The target is Kbp, a potassium binding protein from Enterobacteriaceae, and the binder is a 94-residue helical miniprotein.

Target sequence: MGLNLPGAEKVNIDVADDGTATVTGDVGSQEDKEKILVAVGNVTGVGQVNDSVKVAQSGAESRYYTVKSGDTLSAISKAMYGSANEYQRIFEANKPMLTHPDKIYPGQVLIIPAK

Starting binder: MSPEAAENVRRMIAALIENPDEIGPEEMPGPIMRAFLKGKSEEEQDAAMREMIDDYRRAAETDPSFSPLDRALALGLGAFYERRWNRVKARRRQ

Predicted starting complex, target first:
Amino acid sequence: MGLNLPGAEKVNIDVADDGTATVTGDVGSQEDKEKILVAVGNVTGVGQVNDSVKVAQSGAESRYYTVKSGDTLSAISKAMYGSANEYQRIFEANKPMLTHPDKIYPGQVLIIPAK
Amino acid sequence: MSPEAAENVRRMIAALIENPDEIGPEEMPGPIMRAFLKGKSEEEQDAAMREMIDDYRRAAETDPSFSPLDRALALGLGAFYERRWNRVKARRRQ
């Protein structure tokens, strides 16, 4: 069966009065989970996102990096992977939160995928 | 992710701007919007925000690599930033 049943994947996002975001539900992949969590965290401006998401197809968990003033994706790639040449991997993993590899901003949390 | 599940994510991201406790510039802008706004005139801020909002829409419409979730997140983020920025501008016109 190539189709998911209705309700197989579902996500709920709740923001409490103190600004804490909680994400619950079921997603098909670790990648989808990570994108949702980062999008919510970056948008709401909260310091913490509570993750109660279940992932059907397990995968390697990514690292995370918070952009600092003066960072570039190339410099982050060098710091996180030992090589500036992997910056495109970071950009692709952070679509659509990033729309261009040169447009990153302090405070933005980035997914750093496993090689 | 199914298109139906992705659409629900889009709606929930966009709806985050309806929280009534997020009023005023210091409570509205997360770190990203603060970085955009820092050091710019009001005209420059408006141009920068419109460009960012348009970037999300353009990516959702044109990037062939986008999954249904990617498109939903782009559209939700664009809608969120547009509504927050419109609220900031309305407040400035008082």

The site spans an edge strand of the target (Val11 to Ile13), a helix (Asp32 to Asn42) and a long loop (Lys95 to Pro106). All structures and outcomes here come from a prediction model, and no binding has been measured. Mutations are always in the binder.

## Trial 1: positions 55, 63 and 69

Asp55 changes to Asn, Asp63 to Tyr and Leu69 to Val. The aspartates form salt bridges with target Lys103 and Lys95 respectively, and Leu69 rests on target Asp32 and Ile36. The predicted effect is strongly negative. The binder can no longer be placed reliably, perhaps because it gives up charge pairing and nonpolar surface together.

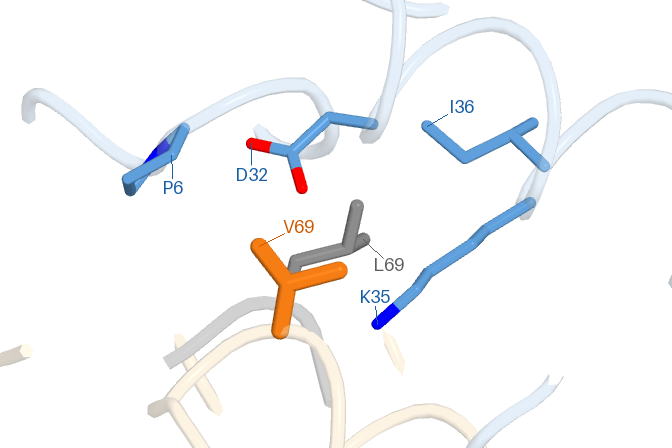
Leu69 to Val near target Asp32, Lys35 and Ile36, with the old side chain gray, the new one orange and target residues blue. Throughout, dashed lines are the polar contacts of just the one model drawn; some don't hold up in repeat predictions, and the text doesn't count them.

## Trial 2: positions 12, 75 and 81

The mutations are Met12 to Leu, Leu75 to Arg and Tyr81 to Trp. Met12 lies along target Val11, Asn12 and Ile13, Leu75 has no lasting contact, and Tyr81 grazes target Asn42 and Val43. The variant ranks far worse. Leu12 meets target Leu5 and Ile13, while Arg75 and Trp81 add no contacts. Branched leucine may follow the strand less well than flexible methionine.

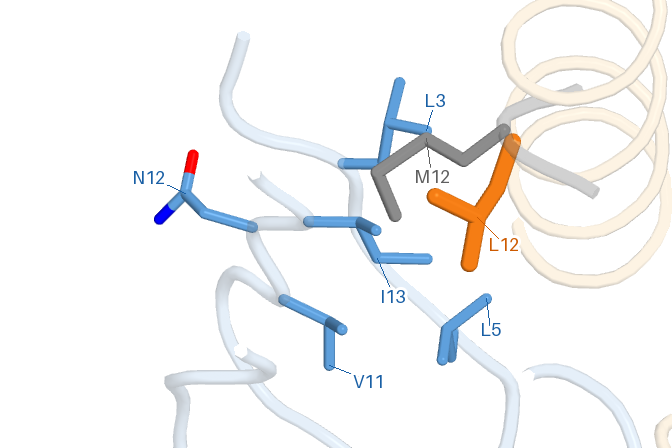
Met12 to Leu beside target Leu5, Val11, Asn12 and Ile13.

## Trial 3: positions 12 and 70

Met12, on the target's edge strand, becomes Gln. Asp70, which pairs with target Lys35 and touches target Pro96, becomes Tyr. This is predicted to be very harmful, and no dependable binding position emerges. A polar amide on the strand or a bulky ring replacing the acid could be responsible.

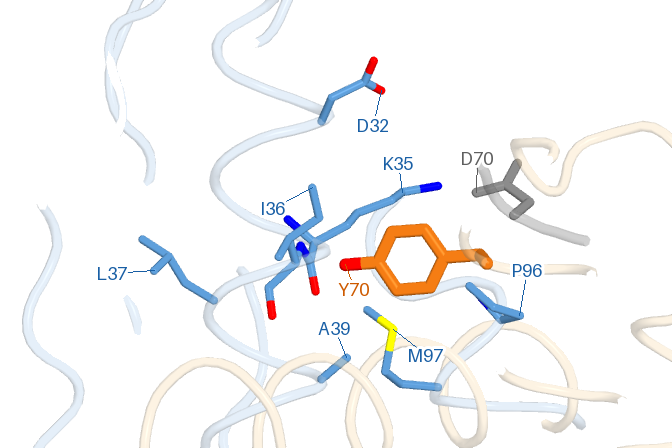
Asp70 to Tyr, overlaid on the earlier pose, near target Lys35 and Pro96.

## Trial 4: positions 12, 73 and 74

This trial combines Met12 to Leu, Leu73 to Arg and Ala74 to Ile. Met12 covers the target strand, Leu73 touches target Lys35 and Pro96, and Ala74 meets that same proline. By the score, the result is far inferior. Its placement is uncertain, but arginine may repel the lysine and isoleucine may crowd the proline.

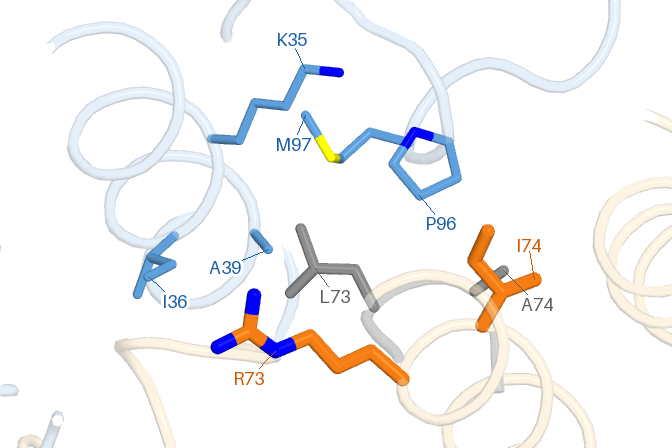
Leu73 to Arg and Ala74 to Ile, overlaid on the earlier pose, near target Lys35 and Pro96.

## Trial 5: positions 1 and 55

Met1, which touches target Glu9, and Asp55, which contacts target Thr99 and Lys103, both become Tyr. The design ranks much worse. Tyr1 finds no steady partner, and Tyr55 hydrogen bonds to the backbone of target Thr99. The binder shifts, and neither position 55 nor Glu51 keeps its salt bridge to target Lys103, a loss the new bond apparently cannot offset.

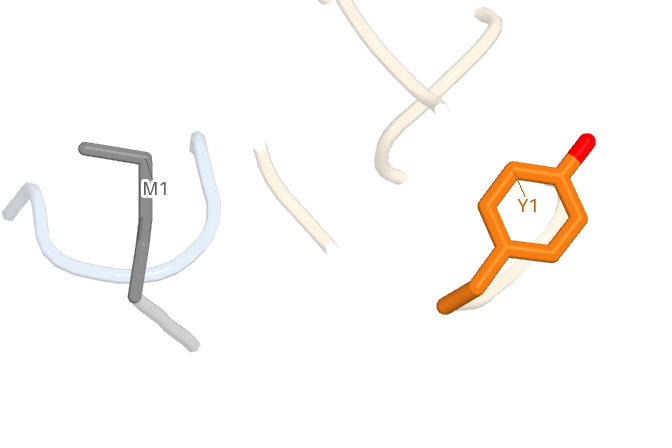
Met1 to Tyr, with the old binder overlaid on the new pose and no target residue near enough to draw.

## Trial 6: positions 19, 31 and 36

Asn19 goes to Asp, Pro31 to Ile and Phe36 to Trp. Asn19 brushes target Val15, Pro31 skims target Gly45 and Pro106, and Phe36 leans on target Tyr105. The predicted effect is negative. Asp19 has no stable contact, Ile31 remains marginal and Trp36 keeps the tyrosine, changes too modest to explain the decline.

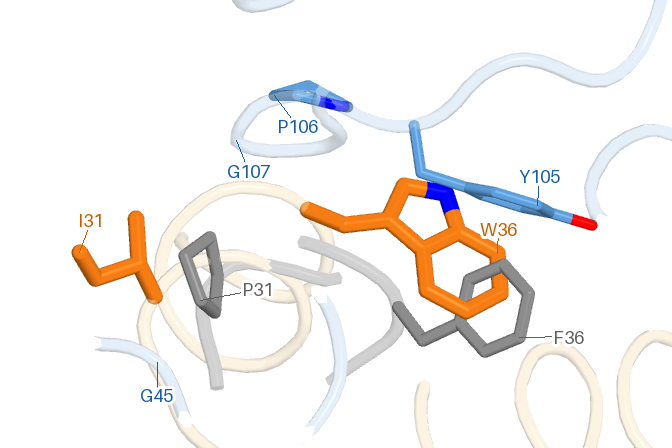
Pro31 to Ile and Phe36 to Trp near target Gly45, Tyr105 and Pro106.

## Trial 7: positions 1, 12 and 51

The mutations are Met1 to His, Met12 to Ile and Glu51 to Tyr. The old residues contact target Glu9, the edge strand and, through a salt bridge, target Lys103. The combination is predicted to be very harmful. In a shifted pose, His1 meets target Asp32, Ile12 keeps target Val11 and Ile13, and Tyr51 hydrogen bonds to target Lys103. Binder Ala5, Val9 and Asp63 lose their partners, suggesting a widespread disturbance.

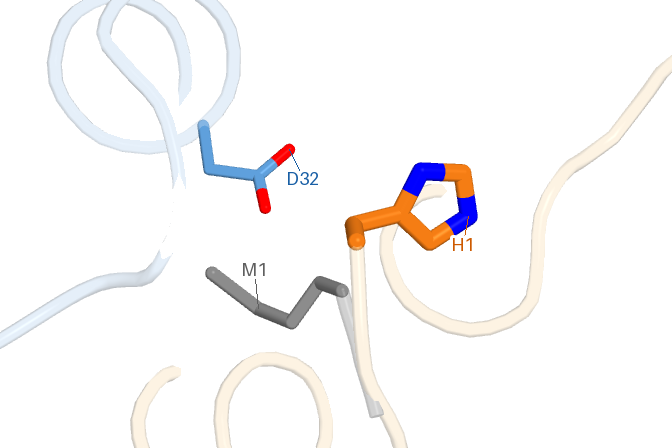
Met1 to His beside target Asp32, with the old binder overlaid on the new pose.

## Trial 8: positions 16, 35 and 69

Leu16 becomes Phe, Ala35 becomes Leu and Leu69 becomes Met. Leu16 lightly touches target Ile13, Val15, Val43 and Thr44, Ala35 meets target Pro106, and Leu69 sits on the target helix. The variant is far inferior by the score. Phe16 presses more fully on that patch, including target Val40, and Leu35 keeps the proline. However, Met69 loses its hold and the binder moves, shedding strand contacts, so the extra bulk may displace it.

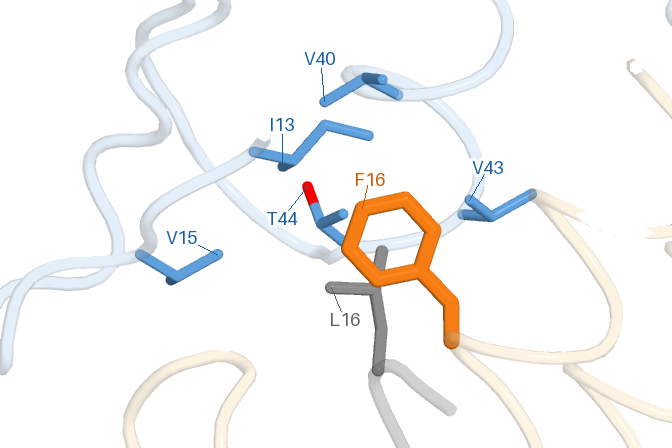
Leu16 to Phe among target Ile13, Val15, Val40, Val43 and Thr44.

## Trial 9: positions 65 and 69

Ser65, hydrogen bonded to target Lys95, changes to Ala, and Leu69, against target Asp32 and Ile36, changes to Ile. This ranks worse. Ala65 cannot make the bond, Ile69 retains only the aspartate, and the pose shifts. Either loss could loosen this end of the interface.

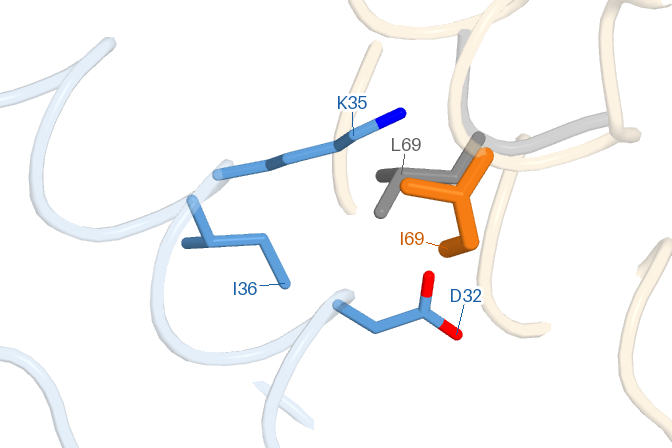
Leu69 to Ile near target Asp32, Lys35 and Ile36.

## Trial 10: positions 36 and 73

Phe36 to Asn replaces the ring against target Tyr105, and Leu73 to Phe replaces the side chain against target Lys35 and Pro96. The predicted effect is strongly negative, leaving the binding position unresolved. Asparagine offers the tyrosine little nonpolar surface, and phenylalanine may not fit leucine's space.

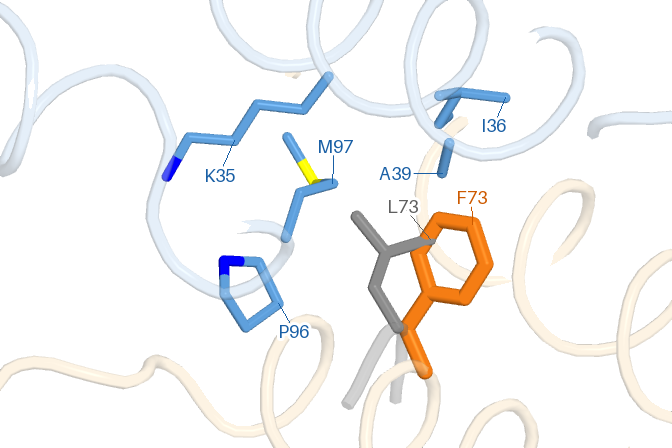
Leu73 to Phe, overlaid on the earlier pose, near target Lys35 and Pro96.

## Trial 11: positions 36 and 70

Phe36, next to target Tyr105, becomes Met, and Asp70, next to target Lys35 and Pro96, becomes Glu. The pair is predicted to be helpful and is carried forward in the best design so far. Met36 keeps the tyrosine contact. Glu70 keeps the salt bridge and proline contact, and also lies against the lysine. Both flexible side chains may settle more easily, although binder Asp63 loses target Lys95 and binder Ile32 loses target Asn42.

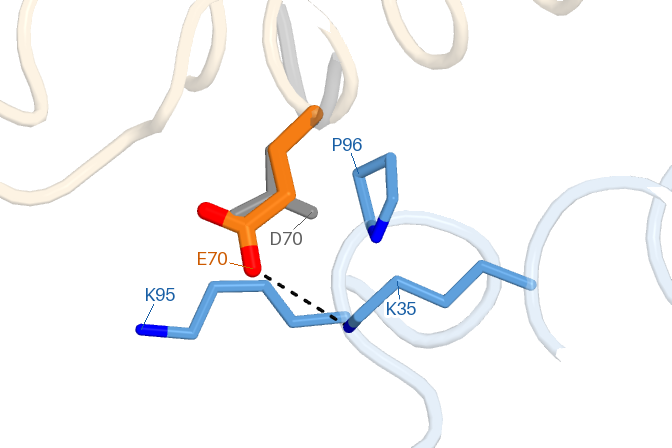
Asp70 to Glu near target Lys35, Lys95 and Pro96.

## Trial 12: positions 16 and 73

Leu16 goes to Gln and Leu73 to Tyr. The first grazes target Ile13, Val15 and Val43, and the second rests on target Lys35 and Pro96. Against the best design so far, this ranks far worse. No reliable complex is modelled, possibly because glutamine faces a nonpolar patch or tyrosine needs too much room.

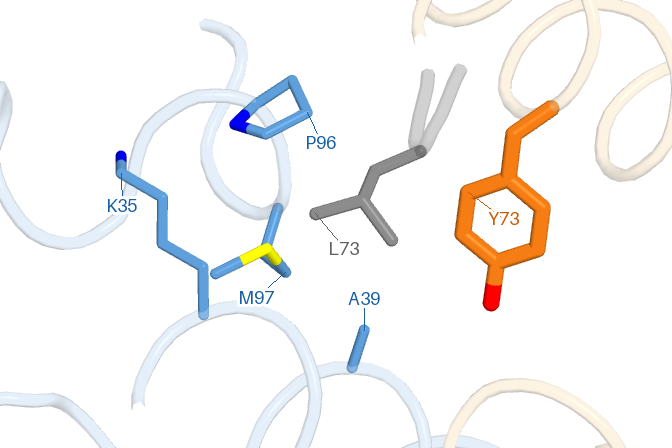
Leu73 to Tyr, overlaid on the earlier pose, near target Lys35 and Pro96.

## Trial 13: positions 30 and 81

The mutations are Gly30 to Gln and Tyr81 to Val. Gly30 skims target Asn42, Val43 and Gly45, while Tyr81 lies against that valine. The design is much inferior by the score. Gln30 touches target Val43 and hydrogen bonds to its backbone, but Val81 loses contact. The missing ring, or the loop's loss of a flexible glycine, may outweigh the new bond.

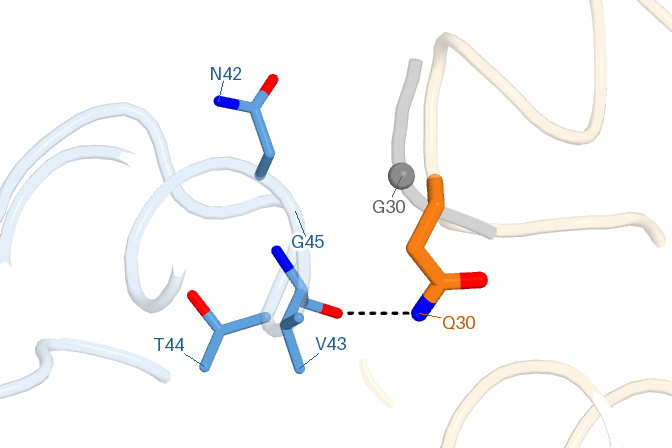
Gly30 to Gln beside target Asn42, Val43, Thr44 and Gly45.

## Trial 14: positions 1 and 12

Met1, touching target Glu9 and Val27, becomes His, and Met12, on the edge strand, becomes Tyr. These mutations are predicted to be very harmful. The pose changes, bringing His1 to target Asp18, Gly19, Gly45 and Val46. Tyr12 has no lasting contact, and binder Ser2, Ala5 and Val9 lose theirs, so the first helix seems to have left its place.

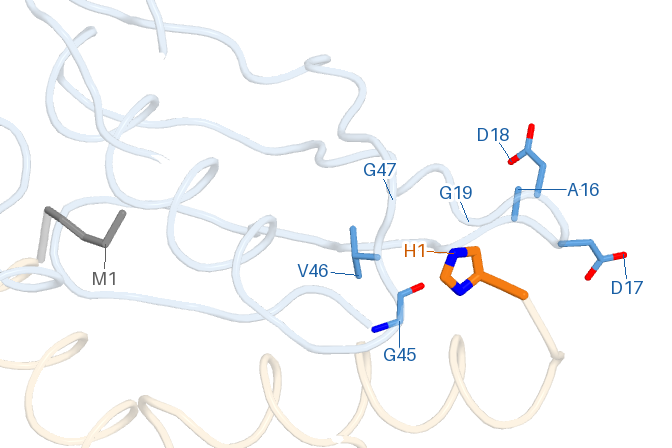
Met1 to His near target Asp18, Gly19, Gly45 and Val46, with the old binder overlaid on the new pose.

## Trial 15: positions 12, 35 and 73

Met12 changes to Leu, Ala35 to Arg and Leu73 to Lys. The old residues touch, in order, the target strand, target Tyr105, and target Lys35 and Pro96. The predicted effect is heavily negative, and the binder's position is indeterminate. Positive charge beside the target lysine is one plausible cause.

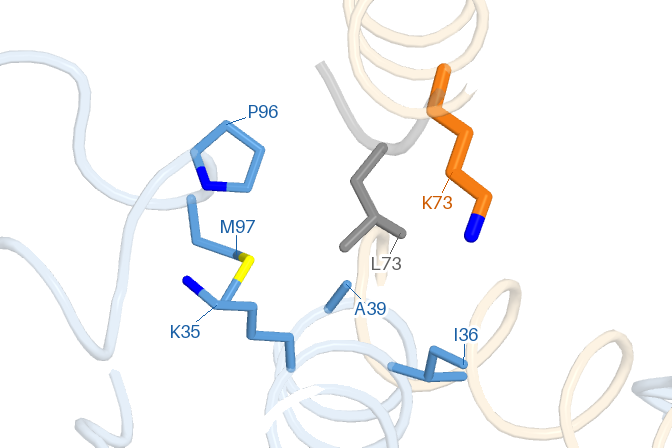
Leu73 to Lys, overlaid on the earlier pose, near target Lys35 and Pro96.

## Trial 16: positions 8 and 73

Asn8, which has no steady contact, becomes Ser, and Leu73, against target Lys35 and Pro96, becomes Ile. The variant ranks worse. Ser8 stays off the target, while Ile73 keeps both partners and adds target Ile36. Contacts do not explain the drop, though both new residues generally favor helices less than those they replace.

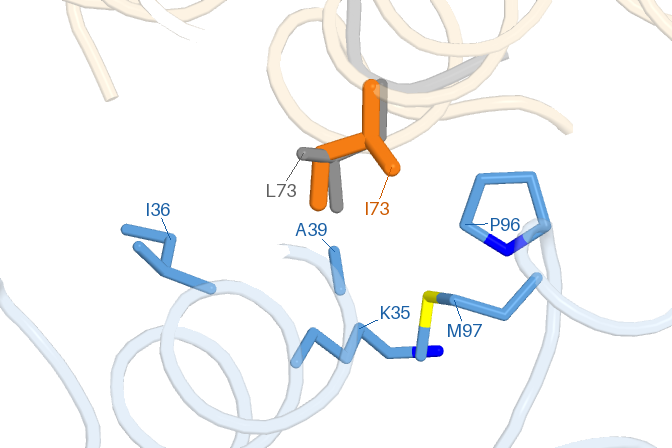
Leu73 to Ile near target Lys35, Ile36 and Pro96.

## Trial 17: positions 22, 32 and 70

Glu22 goes to Asp, Ile32 to Leu and Glu70 to Asn. Glu22 has no regular partner, Ile32 touches target Tyr105 and Gln108, and Glu70 pairs with target Lys35 beside Pro96. The result is superior by the score, and these mutations are kept. Asp22 remains free and Leu32 holds the same partners. Asn70 hydrogen bonds to target Lys35 and touches target Lys95 and Pro96, suggesting that charge is dispensable here. Binder Asn8, Leu16 and Met28 gain contacts while Ser2, Met12 and Ile13 lose some, so no single mutation can be credited.

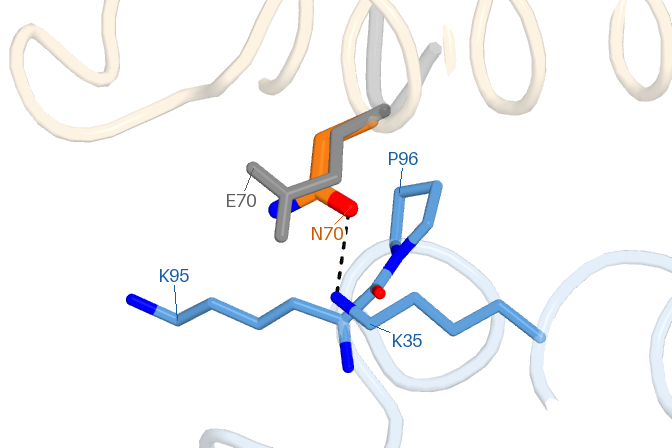
Glu70 to Asn near target Lys35, Lys95 and Pro96.

## The resulting design

The best design overall comes from trial 17 and differs from the start by Glu22 to Asp, Ile32 to Leu, Phe36 to Met and Asp70 to Asn. It ranks far better than the start, with a confidently predicted interface.

Final binder: MSPEAAENVRRMIAALIENPDDIGPEEMPGPLMRAMLKGKSEEEQDAAMREMIDDYRRAAETDPSFSPLNRALALGLGAFYERRWNRVKARRRQ

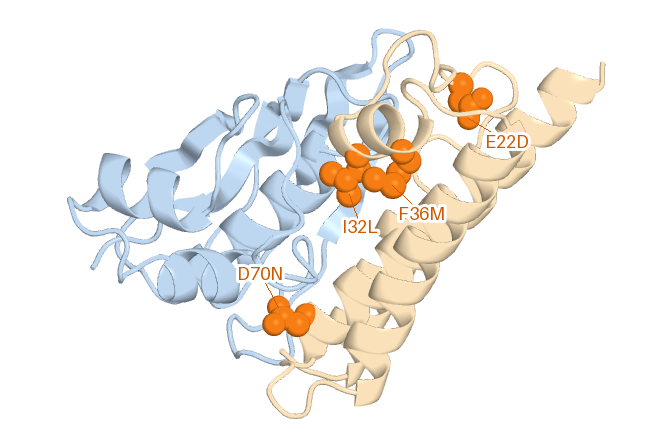
The final complex, with the target pale blue, the binder pale orange and side chains that differ from the start as orange spheres.

## What this target wants

Every trial changes several residues, so preferences at individual positions are inferences. The predictions favor nonpolar side chains along the binder's fourth helix: Leu69 and Leu73 against the target helix, small Ala74 at target Pro96, Leu77 at target Met97, and aromatic Phe80 and Tyr81 at target Val43. Binder Met12 suits the edge strand, and binder Leu32 and Met36 suit target Tyr105.

They also favor polar partners for the target's lysines: binder Glu51 and Asp55 for Lys103, Asp63 for Lys95, and an acid or amide at position 70 for Lys35, with Asn in the best design.

The predictions argue against rings or positive charges at binder position 73, and against removing the acids facing target Lys103. Every variant replacing binder Met1, Met12, Leu69 or Leu73 ranks worse, even with similar side chains. Added bulk or a new hydrogen bond is not favored when it comes at the expense of existing contacts.